The target is adenosylcobinamide kinase: MRRIILITGGARSGKSTYAEKLALSLSPNPVYLATARIWDEEFRKRVIHHQERRGPEWTNIEEDKELSRHSLSGRTVLIDCITLWCTNFFFDLDADTDRSLAAAKAEFDRFTAQDATFIFVTNEIGMGGTSENEIQRKFTDMQGWMNQYVASRADEVILMVSGIATKIKCE

The starting binder is a nanobody: QLQLVESGGGLVQAGGSMRLSCAASGTTSYYIRGWHRQAPGKQRELVAKIFGRAAEYDDSVKGRFTISRDNTKNTVYLQMNSLKVEDTAVYYCAAWDIADPSPDYWGQGTQVTVSS

Co-folded model of the target and the binder:
């Protein structure tokens, strides 16, 4: 049965720890899908270290944009995270908010058509920046609208504040 | 930790051209890269910024300055044409995470002096 869970909150809110514990409670062999783009060897080393620390229960996938290329039916999948995933579209599409959002929505729909449990992690980065930094304002808008899109399709939305989980949407 | 190093400053006559470079110690594909300047007795002000190929400019430099990037060298350039005495300042490159509201990293600055 398909299930979509969105976990949101600020930096250092406990989102990643909570999401990892939730995935392990739902599956003995969850999938960790990392959306961060690998840009150099130092970053590659950190990624490997984190994989080793998470342990052998996890299947690790690196995928910066095309989530749906991975067949994950029957799995519990932790997608970490929507923020970096959005950044990848935004960078590749030259800070075009509308095109980036449309591409992310289409890929989300293709990916979540699979019969799996999806746990998405995202940030609450707040409403708009200043007019002095239009590029960041555009990204904040994309991120906020994508979070709304995911939340509207989620069965559960969990807000993390200071390590405490609060369900703000239940189904 | 990201380090930024400017080069290319110096003395130029009004109407002339100059190119500033800002090299980064690693890839900055998740960062906005930009240039600020500070004239004597003035506040530091944004000149130009770039993310991917999308660029934004302060109105005072539009049409005269061009920001560009070479991702293979992790370097951002500021091409400054039709220079005016008013462009005299210390120019700082900066980088900040797309999700952060303000620059995280600054270069040491390079002096640009435009003489009449």
């Amino acid at each position: 049965m398909r299930r979509i869970i969105l976990i949101t909150g600020g930096a250092r809110s406990g989102k990643s720890t909570y999401a990892e514990k939730l995935a392990l409670s739902l599956s003995p062999n969850p999938v960790y899908l990392a959306t961060a783009r690998i840009w150099d060897e130092e970053f590659r080393k950190r990624v490997i270290h984190h994989q080793e620390r998470r342990g052998p229960e996890w299947t690790n996938i690196e995928e910066d944009k095309e989530l749906s290329r991975h067949s994950l039916s029957g799995r519990t999948v932790l997608i970490d995270c929507i923020t970096l995933w959005c950044t990848n579209f935004f960078f590749d599409l030259d800070a075009d908010t509308d095109r980036s959002l449309a591409a992310a929505k289409a890929e989300f729909d293709r990916f979540t058509a699979q019969d799996a449990t999806f746990i998405f992690v995202t940030n609450e980065i707040g409403m708009g920046g200043t007019s002095e930094n239009e590029i960041q304002r555009k990204f904040t808008d994309m991120q906020g609208w994508m979070n709304q899109y995911v939340a509207s399709r989620a069965d559960e939305v969990i807000l993390m504040v200071s390590g405490i989980a609060t369900k703000i949407k239940c189904e | 930790q990201l380090q930024l190093v400017e080069s290319g400053g110096g003395l130029v006559q009004a109407g002339g051209s100059m190119r500033l470079s800002c090299a980064a110690s690693g890839t900055t594909s998740y960062y906005i890269r930009g240039w600020h300047r500070q004239a004597p007795g003035k506040q530091r002000e944004l000149v130009a910024k770039i993310f991917g190929r999308a660029a934004e400019y302060d109105d005072s430099v539009k049409g005269r300055f061009t920001i560009s990037r070479d991702n293979t060298k992790n370097t951002v350039y500021l091409q400054m044409n039709s220079l005016k005495v008013e462009d005299t300042a210390v120019y700082y490159c900066a980088a900040w995470d797309i999700a952060d509201p303000s620059p995280d990293y600054w270069g040491q600055g390079t002096q640009v002096t435009v003489s009449s």

The site combines target helices bearing Thr87, Phe90, Phe91, Ile135, Gln136 and Phe139 with loops bearing Arg37, Trp39, Asp94 and Asn133. The nanobody meets it through three binding loops, CDR1, CDR2 and CDR3. Residues are numbered sequentially along each chain, without an antibody scheme. All structures and binding effects here are computed, and only experiments could confirm them.

## Mutant 1

Problem: How does p.Arg53Lys, in CDR2, affect the starting design?

Solution: Predicted binding is essentially unchanged, so Arg53 stays. Lysine loses the salt bridge to target Asp94 but keeps the packing and the backbone hydrogen bond, suggesting that the bridge adds little.

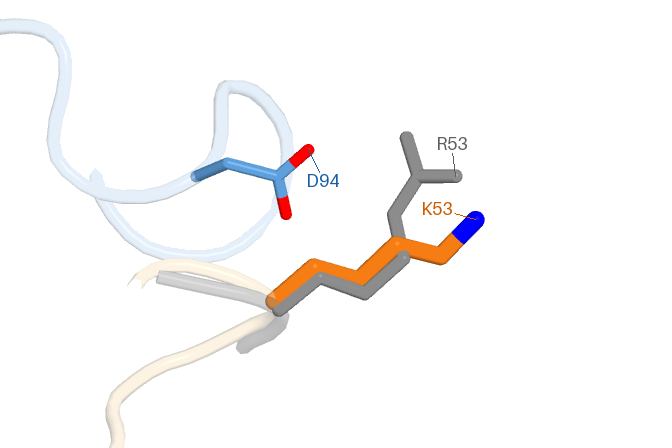
The p.Arg53Lys edit, with the old side chain gray, the new one orange and target Asp94 blue. Each close-up shows one of several predicted models, with close polar atoms joined by dashes; only those that persist from model to model count as bonds in the text.

## Mutant 2

Problem: What follows when p.Gly52Ser adds a small polar side chain to CDR2?

Solution: Predicted binding is improved, and this becomes the best design so far. Glycine only grazes target Phe91 and Asp94. Serine rests against Phe91 and hydrogen-bonds to its backbone and to Asp94, probably anchoring the loop. Binder Ser29 also gains a hydrogen bond to target Trp39.

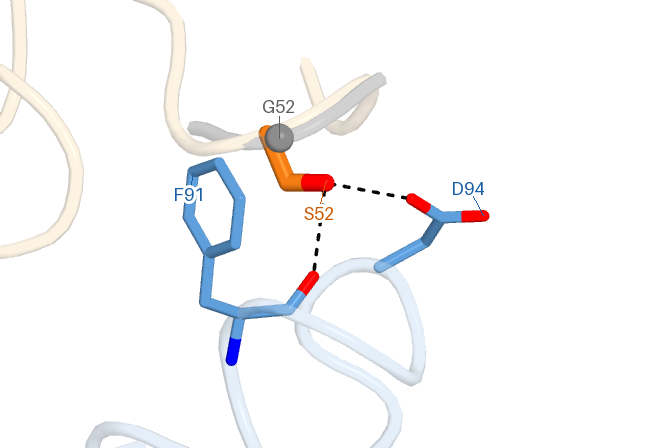
The p.Gly52Ser edit beside target Phe91 and Asp94.

## Mutant 3

Problem: What comes of combining p.Thr27Asn in CDR1 with p.Phe51Ile and p.Ser52Ala in CDR2?

Solution: Predicted binding is greatly reduced, and the edits are dropped. No reliable pose emerges. The mutant gives up the threonine bonded to target Trp39, the ring against target Phe90 and Phe91, and the serine hydroxyl; any of these losses could matter.

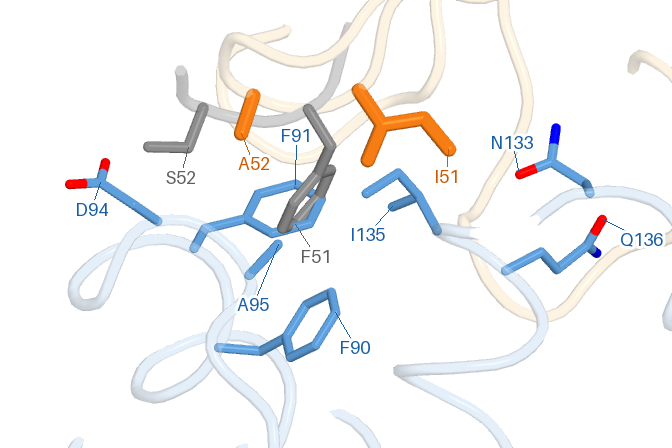
The p.Phe51Ile and p.Ser52Ala edits near target Phe90, Phe91, Asp94 and Ile135.

## Mutant 4

Problem: In CDR3, p.Trp96Glu trades a bulky ring for an acid. What is the effect?

Solution: The edit improves predicted binding and is carried forward. Tryptophan only brushes target Gln136, and glutamate only brushes target Asn133 and Gln136, so the contacts do not explain the gain.

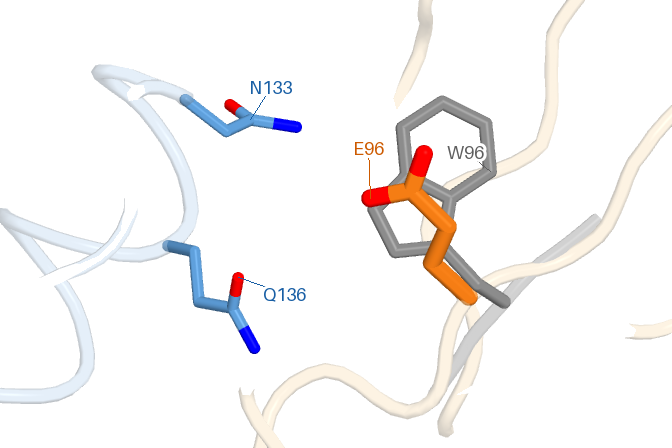
The p.Trp96Glu edit near target Asn133 and Gln136.

## Mutant 5

Problem: How does the design fare when p.Asp97Tyr and p.Asp104Ser remove two acids from CDR3?

Solution: With predicted binding improved, both edits are kept. Position 97 shifts from grazing target Gln136 to grazing Leu84, while 104 has no lasting contact either way. Binder Arg53 gains a backbone hydrogen bond to target Asp94, and binder Glu56 loses its packing against target Ile135. Neither edit has an evident direct role.

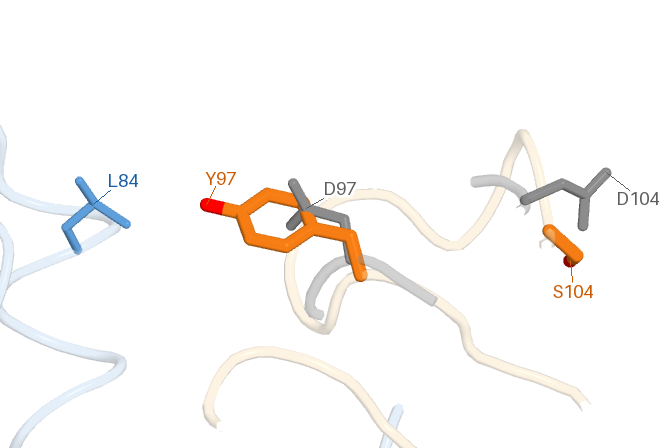
The p.Asp97Tyr and p.Asp104Ser edits, with target Leu84.

## Mutant 6

Problem: Three side chains grow slightly with p.Ser29Asn in CDR1 and p.Phe51Tyr and p.Ser52Thr in CDR2. What results?

Solution: Predicted binding is sharply reduced, so none is kept. The mutant cannot be placed with confidence. All three original residues lie against target Phe91, so added atoms may crowd that patch, though no single edit can be blamed.

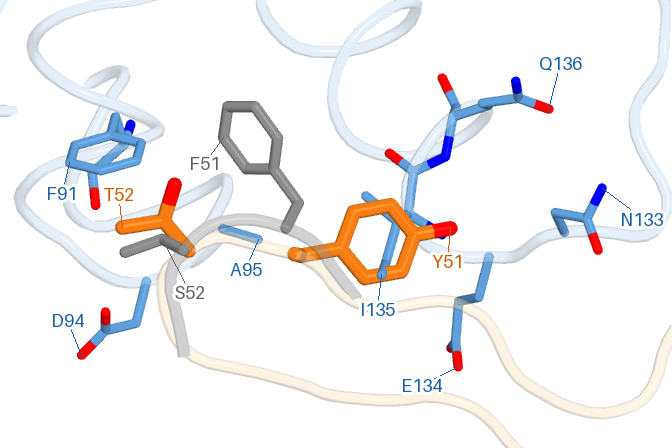
The p.Ser52Thr and p.Phe51Tyr edits laid onto the earlier pose, near target Phe91, Asp94 and Ile135.

## Mutant 7

Problem: What do p.Ser29Trp and p.Tyr30Asp in CDR1 do alongside p.Lys49Leu in CDR2?

Solution: Together they improve predicted binding, and all three enter the best design so far. Where serine touches target Trp39 and Phe91, tryptophan also reaches Arg37 and Thr87. Its broad ring may outweigh the loss of binder Tyr30, whose packing and hydrogen bonds to target Asn88 and the Arg37 backbone aspartate does not replace. Leucine, like lysine, rests on target Asn133. Hydrogen bonds also form from binder Glu96 to target Asn133 and from the binder's Ile98 backbone to target Gln136.

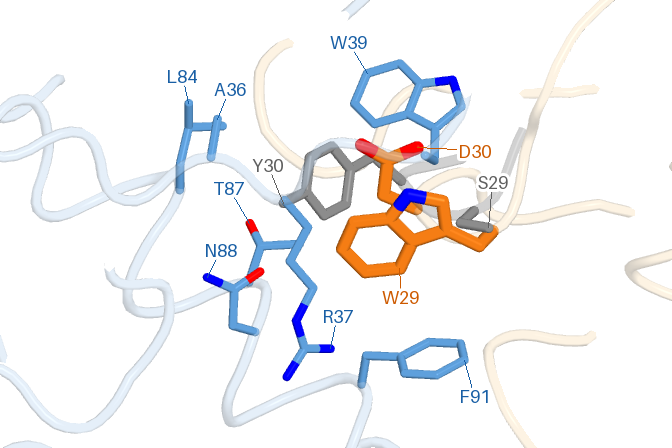
The p.Tyr30Asp and p.Ser29Trp edits among target Arg37, Trp39, Thr87, Asn88 and Phe91.

## Mutant 8

Problem: What does reversing a CDR2 charge with p.Glu56Arg do?

Solution: It leaves predicted binding about the same, and Glu56 remains. Arginine replaces a like-charge encounter with a salt bridge to target Glu134, but loses the hydrogen bond to that residue's backbone and approaches the target's positive Lys138. These effects may cancel.

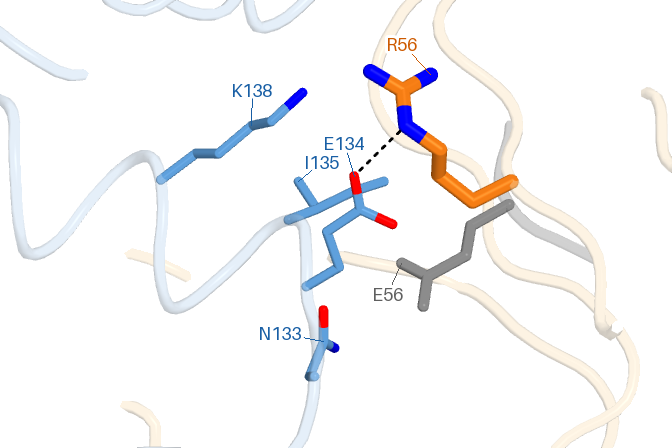
The p.Glu56Arg edit near target Glu134, Ile135 and Lys138.

## Mutant 9

Problem: How do p.Trp29Tyr and p.Asp30Pro in CDR1 fare with p.Leu49Lys in CDR2?

Solution: Predicted binding is reduced, and the edits are set aside. Tyrosine keeps most of tryptophan's partners and hydrogen-bonds to target Asn88, but misses Thr87. Proline meets target Trp39 and Thr87, and lysine still touches Asn133. The cost may lie partly in CDR3, where Ile98 loses its backbone bond, and Pro101 its packing, to target Gln136.

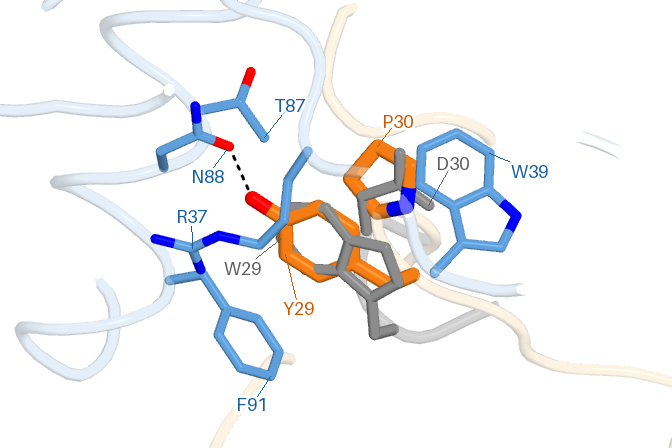
The p.Trp29Tyr and p.Asp30Pro edits among target Arg37, Trp39, Thr87, Asn88 and Phe91.

## Mutant 10

Problem: What happens with p.Leu49Lys and p.Glu56Ile in CDR2 plus p.Ile98Val in CDR3?

Solution: The combination greatly reduces predicted binding and is not kept. The shorter valine still reaches target Phe90 and Phe139, but loses Thr87 and the backbone bond to Gln136. Binder Ile56 cannot keep glutamate's bond to the target's Glu134 backbone, and Lys49 makes only glancing contact. Several losses probably add up.

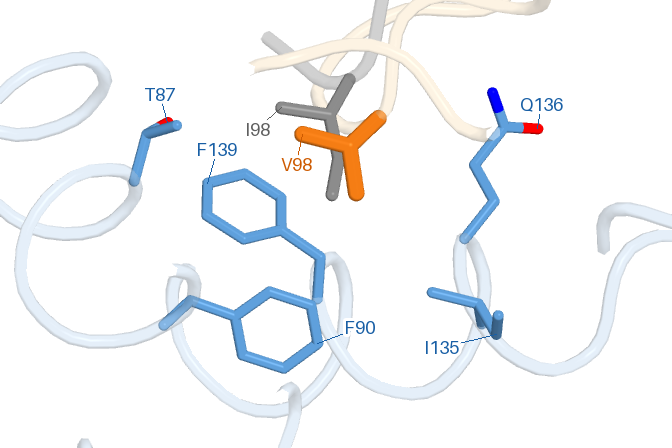
The p.Ile98Val edit beside target Thr87, Phe90, Gln136 and Phe139.

## Mutant 11

Problem: In CDR3, p.Glu96Lys turns an acid into a base. How does the design respond?

Solution: There is no appreciable change in predicted binding, so Glu96 stays. The hydrogen bond to target Asn133 disappears, while binder Glu56 gains contacts with target Asn133 and Ile135. Since either charge serves, the gain in mutant 4 may come from removing tryptophan.

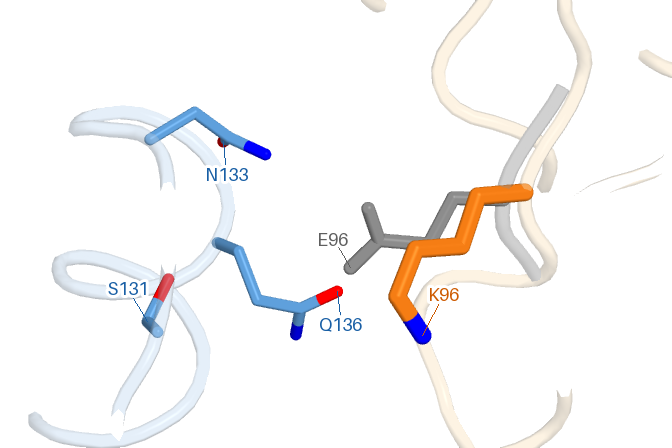
The p.Glu96Lys edit near target Ser131, Asn133 and Gln136.

## Mutant 12

Problem: What is the effect of pairing p.Phe51Ile in CDR2 with p.Glu96Asp in CDR3?

Solution: Predicted binding is strongly reduced, and both are dropped. Isoleucine keeps target Ile135 but loses Phe90 and Phe91, while aspartate loses the bond to target Asn133. Mutant 11 tolerates losing that bond, which makes the missing aromatic packing the likelier cause.

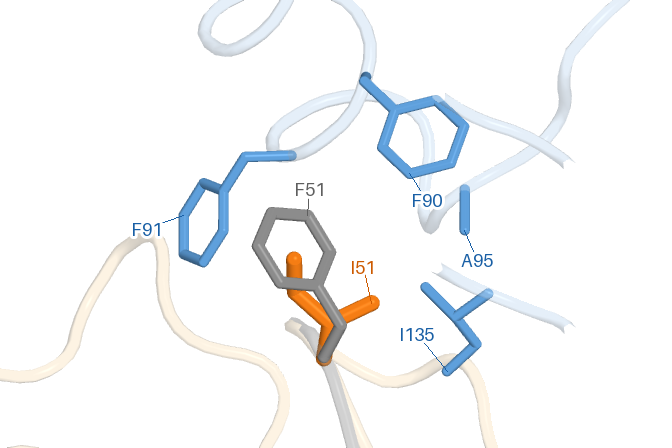
The p.Phe51Ile edit beside target Phe90, Phe91 and Ile135.

## Mutant 13

Problem: On its own, what does p.Trp29Val do in CDR1?

Solution: It greatly reduces predicted binding, so Trp29 is retained. Tryptophan spans target Arg37, Trp39, Thr87 and Phe91, whereas valine makes no stable contact and the binder shifts. Hydrophobicity alone seems insufficient without the ring's reach.

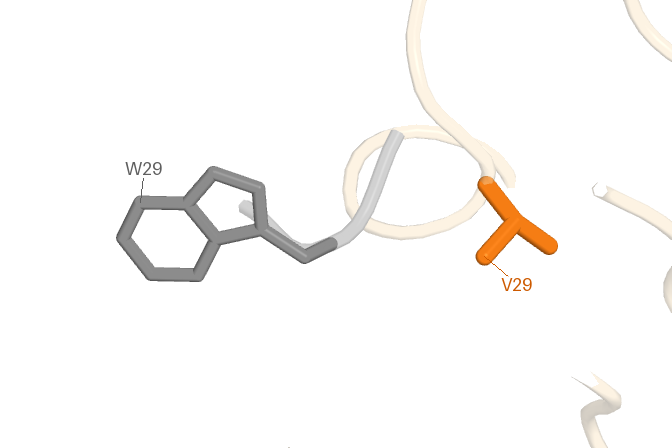
The p.Trp29Val edit, with the old binder laid onto the new pose.

## Mutant 14

Problem: What follows from p.Trp29Gln in CDR1 with p.Leu49Gln and p.Ser52Val in CDR2?

Solution: Predicted binding is much reduced, and none is carried forward. Binder Gln29 keeps target Trp39 and Phe91 but loses Arg37 and Thr87. Valine, lacking a hydroxyl, forfeits serine's bonds to target Phe91 and Asp94. New hydrogen bonds from binder Gln49 and Asp30 to target Asn133 and Trp39, respectively, apparently cannot compensate.

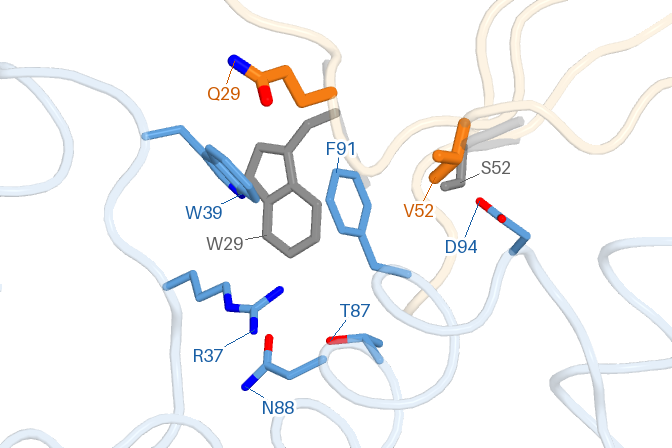
The p.Trp29Gln and p.Ser52Val edits among target Arg37, Trp39, Thr87, Phe91 and Asp94.

## Mutant 15

Problem: How does the design respond to p.Trp29Glu and p.Arg33Met in CDR1 with p.Glu56Ile in CDR2?

Solution: Its predicted binding is greatly reduced, so the best design so far stands. The pose moves: binder Glu29 keeps only Trp39 of the old target partners and forms a salt bridge with target Arg46. Position 56 leaves target Glu134 for Phe91, and binder Ile32 loses target Ile135 and Gln136. Position 33 has no lasting contact before or after. Losing tryptophan plausibly contributes, as in mutant 13.

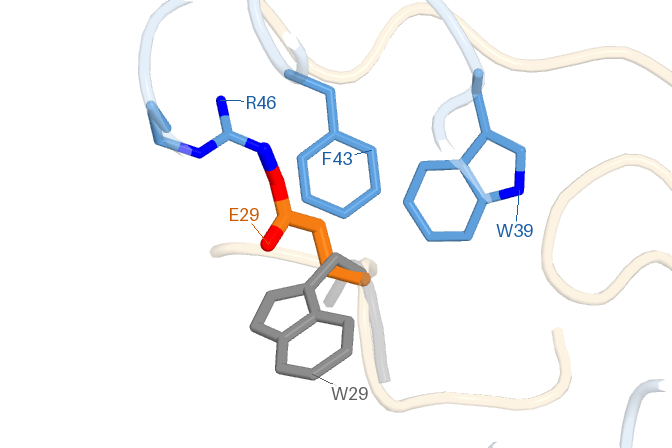
The p.Trp29Glu edit near target Trp39, Phe43 and Arg46, with the old binder laid onto the new pose.

## Mutant 16

Problem: What results from p.Ser52Asp in CDR2 with p.Tyr97Glu and p.Ile98Leu in CDR3?

Solution: A large reduction in predicted binding rules out the set. Leucine preserves isoleucine's contacts, and position 97 stays peripheral. Suspicion falls on aspartate, which loses serine's hydrogen bonds and may repel target Asp94. Binder Trp29 also comes away from target Arg37, Thr87 and Phe91.

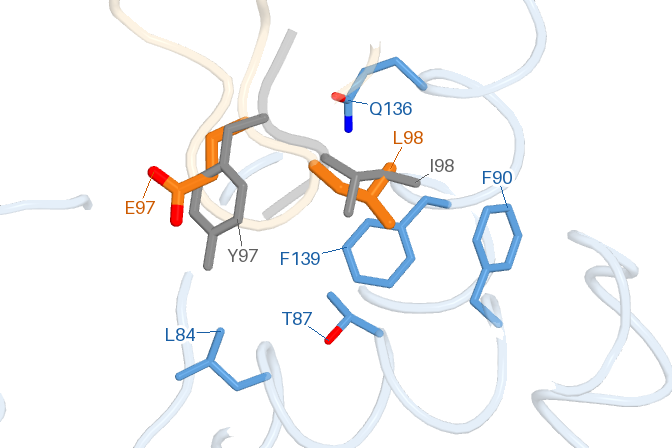
The p.Ile98Leu and p.Tyr97Glu edits near target Leu84, Thr87, Phe90, Gln136 and Phe139.

## Mutant 17

Problem: What happens when p.Phe51Arg and p.Ala54Asp add opposite charges to CDR2?

Solution: Predicted binding is severely reduced, and neither is kept. With no dependable pose, the cause is uncertain. Arginine would bring charge to the hydrophobic patch of target Phe90, Phe91 and Ile135, while aspartate would put an acid near target Asp94.

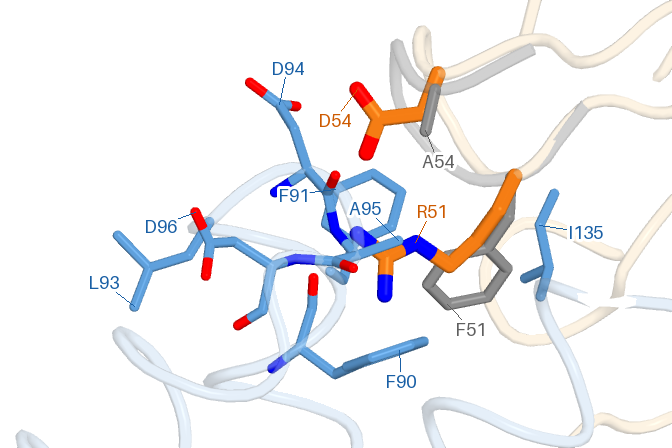
The p.Phe51Arg and p.Ala54Asp edits laid onto the earlier pose, near target Phe90, Phe91, Asp94 and Ile135.

## What the predictions favor

Mutant 7 is the best overall, with predicted binding greatly improved over the start. It carries p.Ser29Trp, p.Tyr30Asp, p.Lys49Leu, p.Gly52Ser, p.Trp96Glu, p.Asp97Tyr and p.Asp104Ser.

Its sequence is: QLQLVESGGGLVQAGGSMRLSCAASGTTWDYIRGWHRQAPGKQRELVALIFSRAAEYDDSVKGRFTISRDNTKNTVYLQMNSLKVEDTAVYYCAAEYIADPSPSYWGQGTQVTVSS

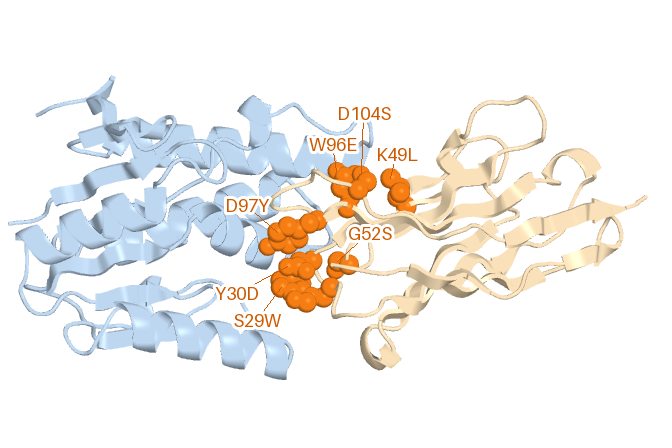
The final complex, with the target pale blue, the binder pale orange and side chains that differ from the start as orange spheres.

The predictions favor a binder that surrounds target Phe91. That means a broad aromatic at binder position 29, preferably tryptophan, reaching across to target Arg37 and Trp39; phenylalanine at 51 against target Phe90, Phe91 and Ile135; and a small hydrogen-bond donor, serine, at 52 beside target Asp94. Isoleucine at 98 extends the packing to target Phe139 while its backbone bonds to Gln136. Single edits support the choices at 29 and 52, whereas those at 51 and 98 are inferred from combinations.

Binder positions 56 and 96 accept either charge, and 53 accepts lysine or arginine. The predictions disfavor tryptophan at 96, nonaromatic replacements for Trp29, and combinations that replace Phe51, alter Ser52 or shorten Ile98.